# Mutating a minibinder against a Leptotrichiaceae DUF4065 protein

The target was a DUF4065 domain-containing protein from Leptotrichiaceae. Its binding site spanned helices and loops, with aromatic side chains set among polar and charged ones.

Target sequence: MITALNIANNFLERAFAENISISPMKMQKLIYILYKEYLRRTGRALFSERFEAWQYGPVLPNVYSEFKGYKSGAIKNFALDADNSITKVKMVPGSDFFNVFNEVWHEYAGYSGVELSRFTHQEHGAWERAINDNTFILKDENIREEESYV

Starting binder, 70 residues: MIVFRSDDRIEVYLGGRLVIAINDYLDSDADMMTYVFKDKNGKIRSGPTPPFEDDEELLRFIRRLLREYR

Modelled complex:
Amino acid sequence: MITALNIANNFLERAFAENISISPMKMQKLIYILYKEYLRRTGRALFSERFEAWQYGPVLPNVYSEFKGYKSGAIKNFALDADNSITKVKMVPGSDFFNVFNEVWHEYAGYSGVELSRFTHQEHGAWERAINDNTFILKDENIREEESYV
Amino acid sequence: MIVFRSDDRIEVYLGGRLVIAINDYLDSDADMMTYVFKDKNGKIRSGPTPPFEDDEELLRFIRRLLREYR
């Protein structure tokens, strides 16, 4: 089963290869945007982990716990499995994941974490609705309804 | 009012409903938390949580947030 940390490693592999910095906040937003775009295009959820509504937008607690030690700096190391291996999602040319991942990277990798956070605060978006319904958990039905930010 | 506290998060419940979430400040170099909630006018309010040394200070701050929005 795919986890958000597997996807974080796909983003880190690309970022390291291109010398692009990803802070903990930026990682959270890139994963959210990928999840949203994949859900919109395929109707399927990439993973079962749930986003929480924090001040600066959607956050996955396990991803936060993994990278929080980098604070405002760039993440420098892959997330490791229990056996110290690095797990990523397979990038099969032509697959939905391949296409959506590359499009998200192309469009959003140049933004800062703060800029990406602002996108997630859209009026009537999934983040706002999570707070309005007093669950503070973003629901797939609301995430699916968000249009592309750019 | 019920307040649940863990390492990274404080949750404030009124009548069984989660009304304020207080979480670590993402990307902060300082140990700081931030709050988010919807006020009585439907506006989402957020900002830094002042440092507190004990539960009394935290509860005083939470009550201030609740008064401003009721």
């Amino acid at each position: 089963m795919i986890t958000a940390l597997n996807i974080a490693n796909n983003f880190l592999e690309r970022a390291f290869a291109e010398n692009i910095s990803i802070s903990p906040m930026k990682m959270q937003k890139l994963i959210y945007i990928l999840y949203k775009e994949y859900l919109r295009r395929t109707g399927r959820a990439l993973f079962s982990e749930r986003f929480e509504a924090w001040q600066y937008g959607p956050v996955l607690p396990n991803v936060y716990s993994e990278f929080k030690g980098y604070k405002s700096g760039a993440i420098k190391n892959f997330a490791l499995d229990a056996d110290n291996s690095i797990t990523k999602v397979k990038m099969v040319p032509g697959s939905d994941f391949f296409n959506v991942f590359n499009e998200v990277w192309h469009e959003y990798a140049g933004y800062s974490g703060v800029e990406l956070s602002r996108f997630t605060h859209q009026e009537h978006g999934a983040w706002e609705r999570a707070i309005n319904d007093n669950t503070f958990i973003l629901k797939d039905e609301n995430i699916r309804e968000e249009e592309s930010y750019v | 009012m019920i307040v649940f506290r863990s390492d990274d998060r404080i949750e404030v419940y009124l009548g069984g409903r989660l009304v304020i979430a207080i979480n670590d400040y993402l990307d902060s170099d300082a140990d700081m938390m931030t709050y988010v909630f919807k006020d009585k006018n439907g506006k989402i309010r957020s900002g830094p949580t002042p440092p507190f040394e004990d539960d009394e200070e935290l509860l005083r701050f939470i009550r201030r947030l609740l008064r401003e929005y009721r």

All structures and binding outcomes here were computed, and only experiments could confirm them. Each variant was built from and compared with the reference, the best design up to that point. Mutations always refer to the binder.

## Arg17Lys and Pro48Glu

Arg17Lys with Pro48Glu outperformed the starting design in silico and became the reference. On binder strand 3, Lys17 still lay against target Asn134 but lacked arginine's hydrogen bond to it. On strand 5, Glu48 hydrogen-bonded to target Tyr56, where proline had made no lasting contact. That bond may have outweighed the losses, which included one between binder Thr34 and target Gln55, but neither mutation was tested alone.

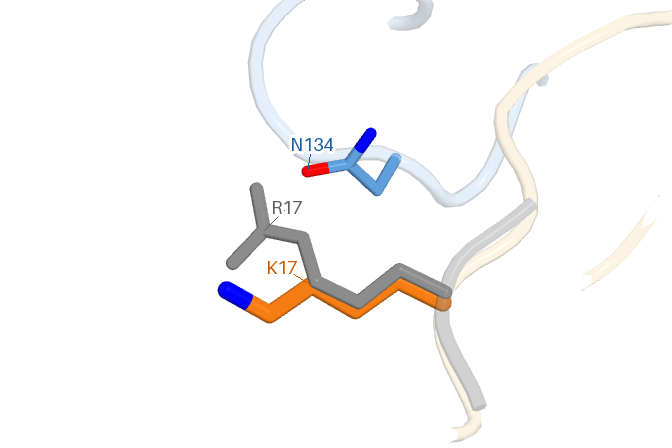
Arg17Lys beside target Asn134, with the old side chain gray, the new one orange and the target blue. Each close-up shows one of several predicted models, with close polar atoms joined by dashes; the description keeps to bonds found in a majority of the models.

## Ser46Asn

Ser46Asn weakened predicted binding and was dropped. Serine on strand 5 had both touched target Gln55 and hydrogen-bonded to it. Asparagine kept only the contact, suggesting that its longer side chain put the polar group out of position.

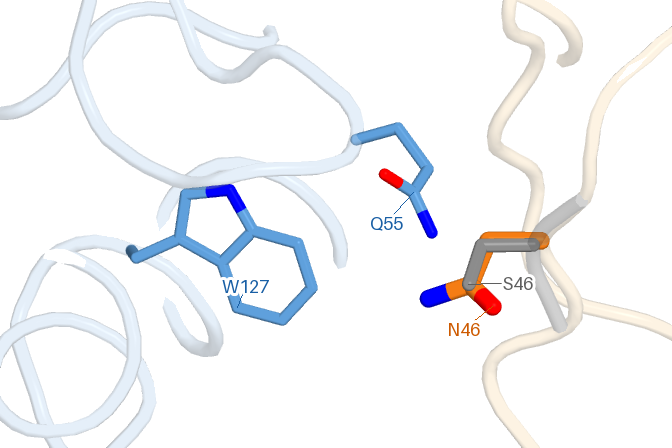
Ser46Asn with target Gln55 and Trp127.

## Asp8Glu and Asp27Asn

The loop mutations Asp8Glu and Asp27Asn together underperformed the reference in silico. The longer Glu8 shifted from target Tyr64 to Trp54. Neutral Asn27 stayed against target Met25 and Ser72 but lost the hydrogen bond to target Ser23. Either change could have been responsible.

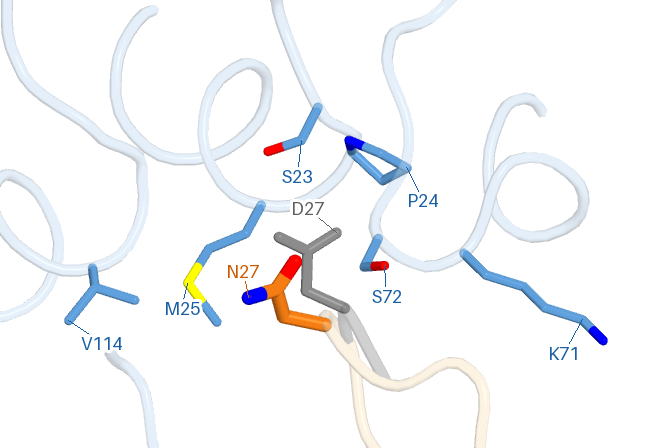
Asp27Asn near target Ser23, Met25 and Ser72.

## Gly47Ile

With Gly47Ile, predicted binding was far weaker. Glycine on strand 5 had only grazed target Gln55, and the variant could not be placed reliably on the target, so its contacts offered no explanation. A branched side chain may have disturbed a backbone shape that glycine allowed.

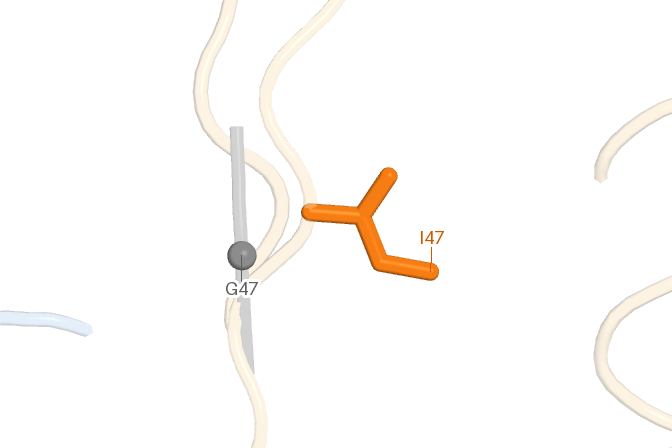
Gly47Ile, with the variant laid onto the earlier design's pose.

## Leu26Tyr

Leu26Tyr underperformed in silico. The loop leucine had rested against target Met25, Gln28 and Tyr64. Tyrosine kept these contacts, reached target Pro24, Trp54 and Val59, and hydrogen-bonded to the target's Gln28 and Pro24 backbone. However, binder Asp27 and Asp29 lost their respective bonds to target Ser23 and the Ser72 backbone. Fitting the larger ring may have displaced the rest of the loop.

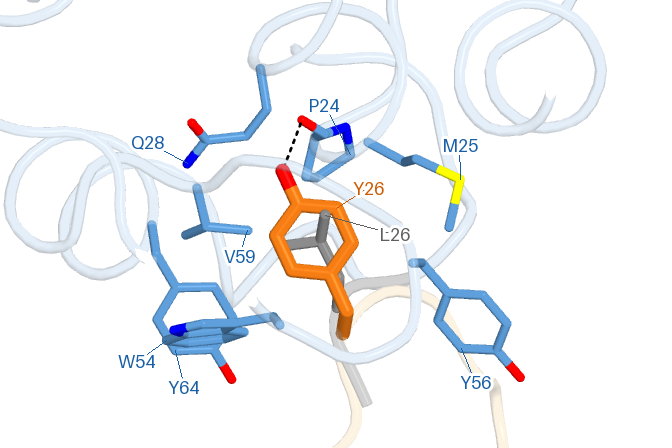
Leu26Tyr among target Pro24, Met25, Gln28, Trp54 and Tyr64.

## Ile20Val

Ile20Val left predicted binding essentially unchanged, and the reference kept isoleucine. Either side chain on strand 3 only brushed target Phe136, consistent with one methyl group mattering little there.

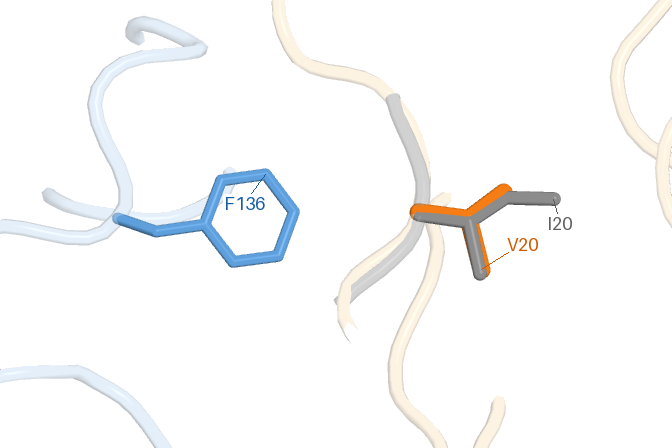
Ile20Val beside target Phe136.

## Asp24Pro

Asp24Pro made predicted binding far stronger and was carried forward. Aspartate, at the end of strand 3, had hydrogen-bonded to target Tyr64. Proline gave up that bond and nestled against both Trp54 and Tyr64 of the target, while binder Asp8 gained a salt bridge to target Lys68. A nonpolar ring probably suited this aromatic patch better than a carboxylate, and its rigidity may have steadied the following loop.

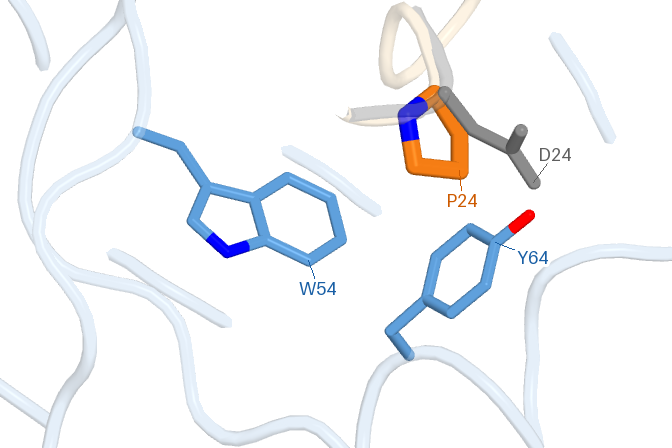
Asp24Pro with target Trp54 and Tyr64.

## Pro24Asp and Leu26Ala

Combining Pro24Asp with Leu26Ala gave far weaker predicted binding. The restored aspartate lost touch with target Trp54. Alanine gave up leucine's contacts with target Met25, Gln28 and Trp54, lying against target Tyr64 and Lys68 with a backbone hydrogen bond to the tyrosine. Removing the proline could account for a large loss by itself, so alanine's share remained uncertain.

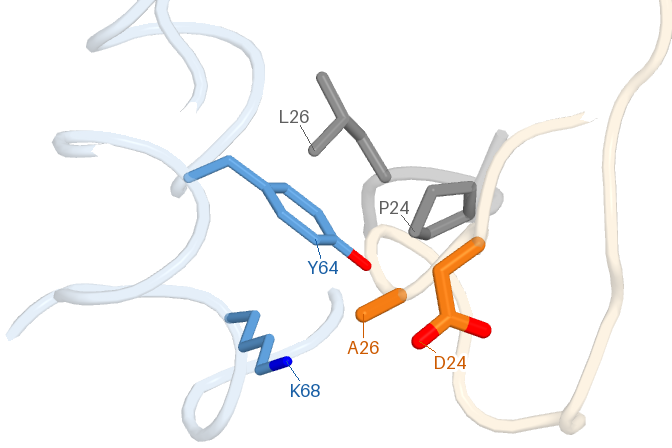
Leu26Ala and Pro24Asp near target Tyr64 and Lys68, with the old binder laid onto the new pose.

## Asp8Leu and Asp27Asn

The variant carrying Asp8Leu and Asp27Asn underperformed in silico. Leu8 touched target Pro61 and Tyr64 but could not keep the salt bridge to target Lys68. Asn27 lost the hydrogen bonds to target Ser23 and the Met25 backbone. Added nonpolar contact apparently did not compensate for removing both carboxylates.

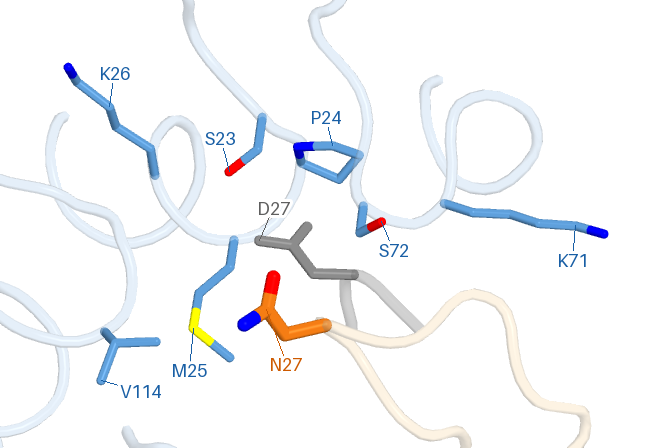
Asp27Asn with target Ser23, Met25, Lys26 and Ser72.

## Lys17Met and Leu18Phe

Predicted binding grew stronger with Lys17Met and Leu18Phe, and both entered the reference. These strand 3 positions kept their partners: Met17 lay against target Asn134, while Phe18 made a backbone hydrogen bond to that residue and touched target Phe136. Pairing two aromatic rings may have improved the fit. Elsewhere, binder Asp8 gained a hydrogen bond to target Tyr64, binder Arg9 reached target Trp54, and binder Asp31 formed a salt bridge with target Lys71.

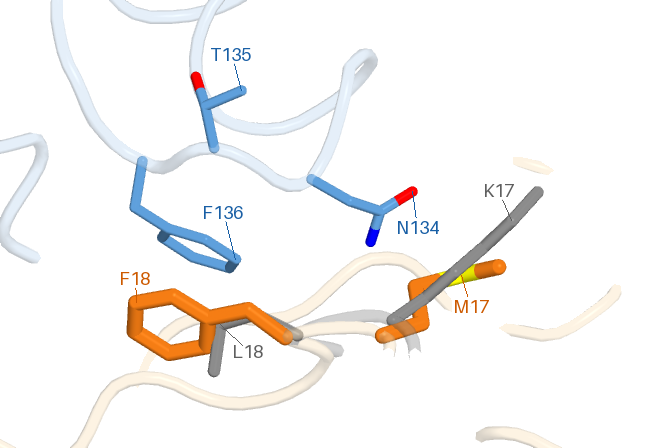
Leu18Phe and Lys17Met beside target Asn134, Thr135 and Phe136.

## Tyr25Asn and Glu57Asp

Tyr25Asn plus Glu57Asp underperformed the reference in silico. The loop tyrosine had leaned on target Tyr56, which the smaller asparagine hardly reached, and binder Asp27 lost its bond to target Ser23. Position 57, in the binder's helix, had no persistent target contact in either form. Lost aromatic packing was a plausible cause, though an effect on the helix could not be excluded.

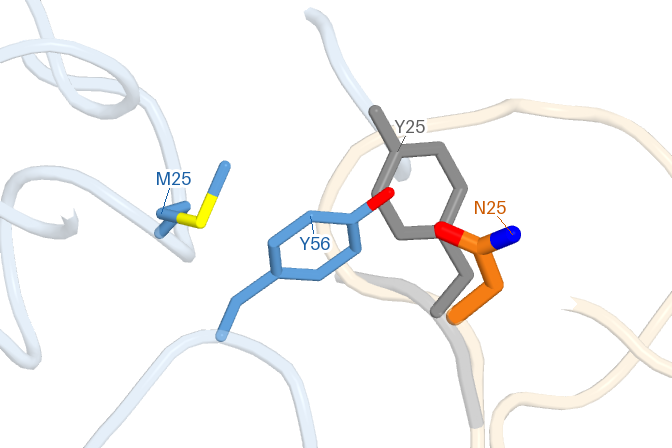
Tyr25Asn with target Met25 and Tyr56.

## Met17Lys and Leu66Val

Met17Lys and Leu66Val together weakened predicted binding. Lysine only skimmed target Asn134, where methionine had made firmer contact. Neither residue at helix position 66 engaged the target steadily, but valine, which favors helices less than leucine does, might have affected the binder's fold.

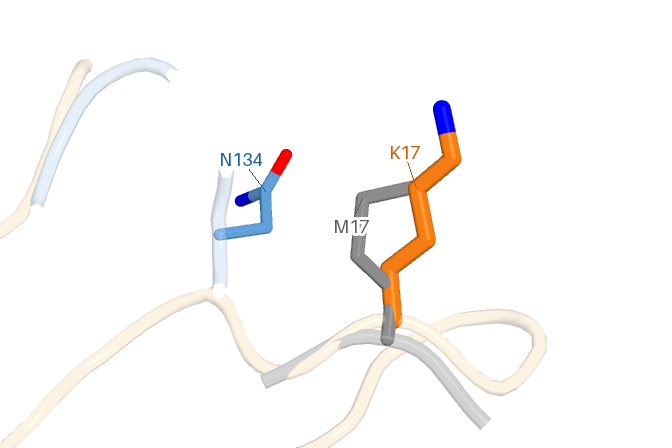
Met17Lys beside target Asn134.

## Phe18Leu and Phe37Leu

In silico, Phe18Leu with Phe37Leu underperformed. Leu18 still touched target Phe136 but lost the backbone bond to target Asn134, and Leu37 on strand 4 lost a marginal contact with target Ile131. Leu18 had made that backbone bond in earlier designs, so its loss may have reflected a shift of the sheet when both rings were removed.

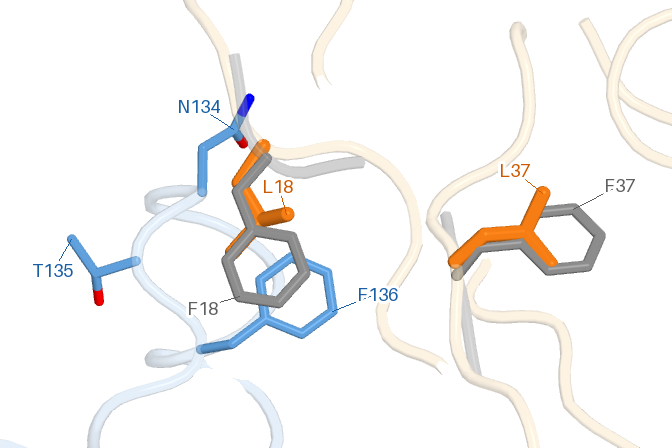
Phe18Leu and Phe37Leu with target Asn134, Thr135 and Phe136.

## Met17Lys and Asp27Asn

Pairing Met17Lys with Asp27Asn led to weaker predicted binding. Lys17 maintained contact with target Asn134. Asn27 kept the bond to the target's Met25 backbone but lost the one to Ser23, and the salt bridge from binder Asp31 to target Lys71 disappeared. Every Asn27 variant had lost the Ser23 bond, which suggested a preference for aspartate, although each carried a second mutation.

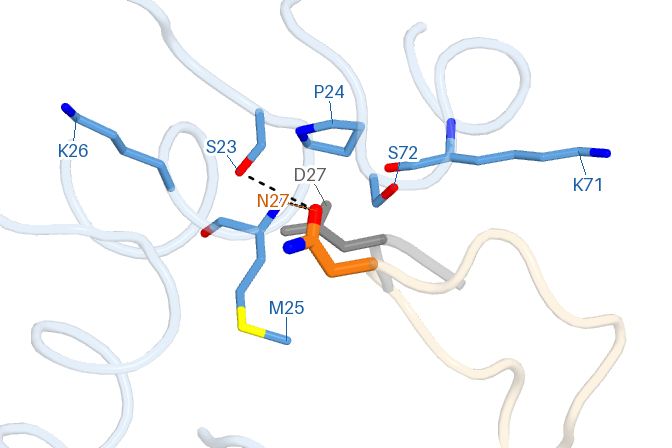
Asp27Asn among target Ser23, Met25, Lys71 and Ser72.

## Arg9Trp and Met17Ile

Arg9Trp with Met17Ile underperformed by a wide margin in silico. On strand 2, tryptophan preserved arginine's contacts with target Trp54 and Pro61 and added target Tyr64, but forfeited the salt bridge to target Glu52. Ile17 still touched target Asn134, making the missing charge pair the likelier explanation.

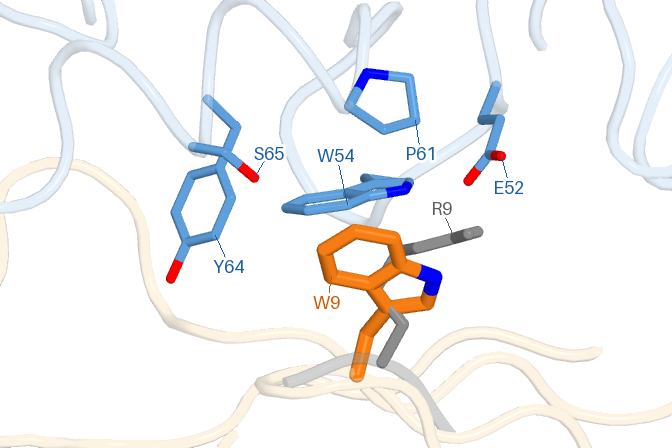
Arg9Trp near target Glu52, Trp54, Pro61 and Tyr64.

## Arg9His and Ile20Met

Predicted binding was far weaker with Arg9His and Ile20Met. Histidine, shorter than arginine and mostly neutral, scarcely reached target Glu52 and no longer lay against target Trp54 or Pro61. Met20, like isoleucine, remained at the fringe of target Phe136. This again pointed to the arginine, without isolating it.

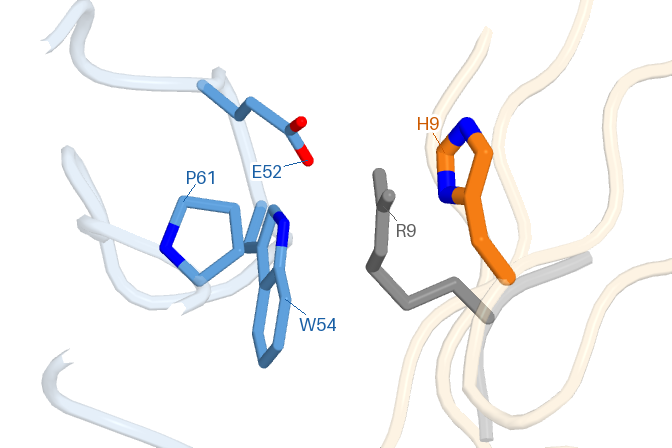
Arg9His with target Glu52, Trp54 and Pro61.

## Ala21Gly and Asp27Phe

The Ala21Gly and Asp27Phe variant greatly underperformed in silico. Glycine lost most of alanine's contact with target Phe136 and may have loosened strand 3. Phe27 touched target Met25, Tyr56 and Val114, but its ring could not replace the hydrogen bonds to target Ser23 and the Met25 backbone. Both mutations may have contributed.

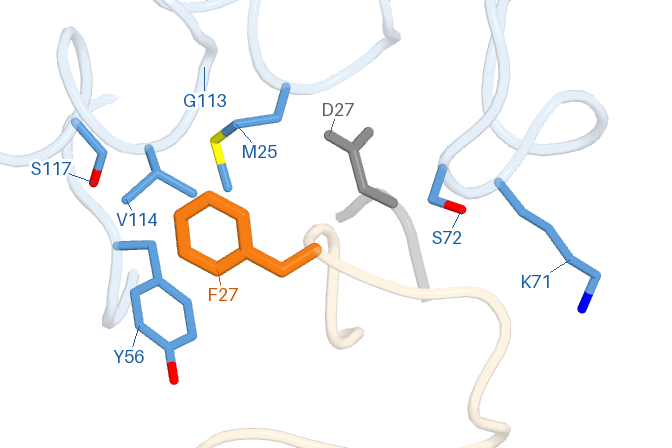
Asp27Phe near target Met25, Tyr56 and Val114.

## The best design and what the predictions favored

The best design was the reference established by Lys17Met and Leu18Phe. It differed from the start by Arg17Met, Leu18Phe, Asp24Pro and Pro48Glu, with far stronger predicted binding and a confidently modelled interface.

Final sequence: MIVFRSDDRIEVYLGGMFVIAINPYLDSDADMMTYVFKDKNGKIRSGETPPFEDDEELLRFIRRLLREYR

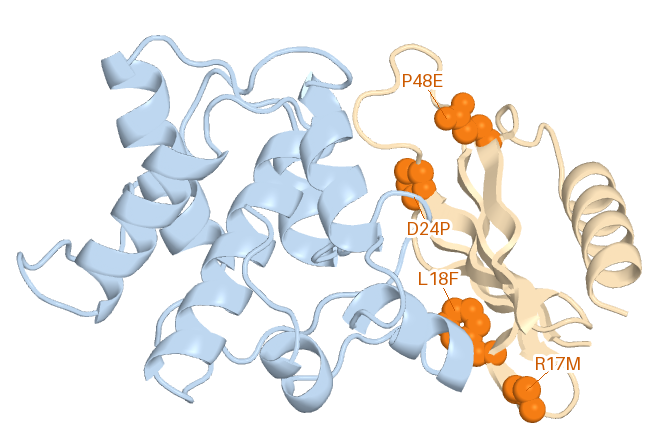
The whole final complex, with the target pale blue, the binder pale orange and side chains that differ from the start as orange spheres.

The predictions favored nonpolar side chains fitted to the target's aromatic patches. The clearest case was binder Pro24 against target Trp54 and Tyr64, with leucine preferred over tyrosine at nearby position 26. Paired mutations also supported binder Tyr25 on target Tyr56, and binder Met17 and Phe18 along target Asn134 and Phe136. Binder Val36 and Ile44 covered target Trp127 and Ile131 but were never varied.

Around these patches, the favored designs had well-matched polar partners: a long, positive Arg9 for target Glu52, a short, acidic Asp27 for target Ser23 and the Met25 backbone, Asp8 for target Lys68, and Glu48 for target Tyr56. These preferences were inferred from paired mutations, whereas single mutations supported keeping binder Ser46 and Gly47.

The predictions argued against trading the charges at binder positions 8, 9 and 27 for nonpolar bulk, placing a branched side chain at position 47, or adding contacts at the expense of the loop's existing hydrogen bonds.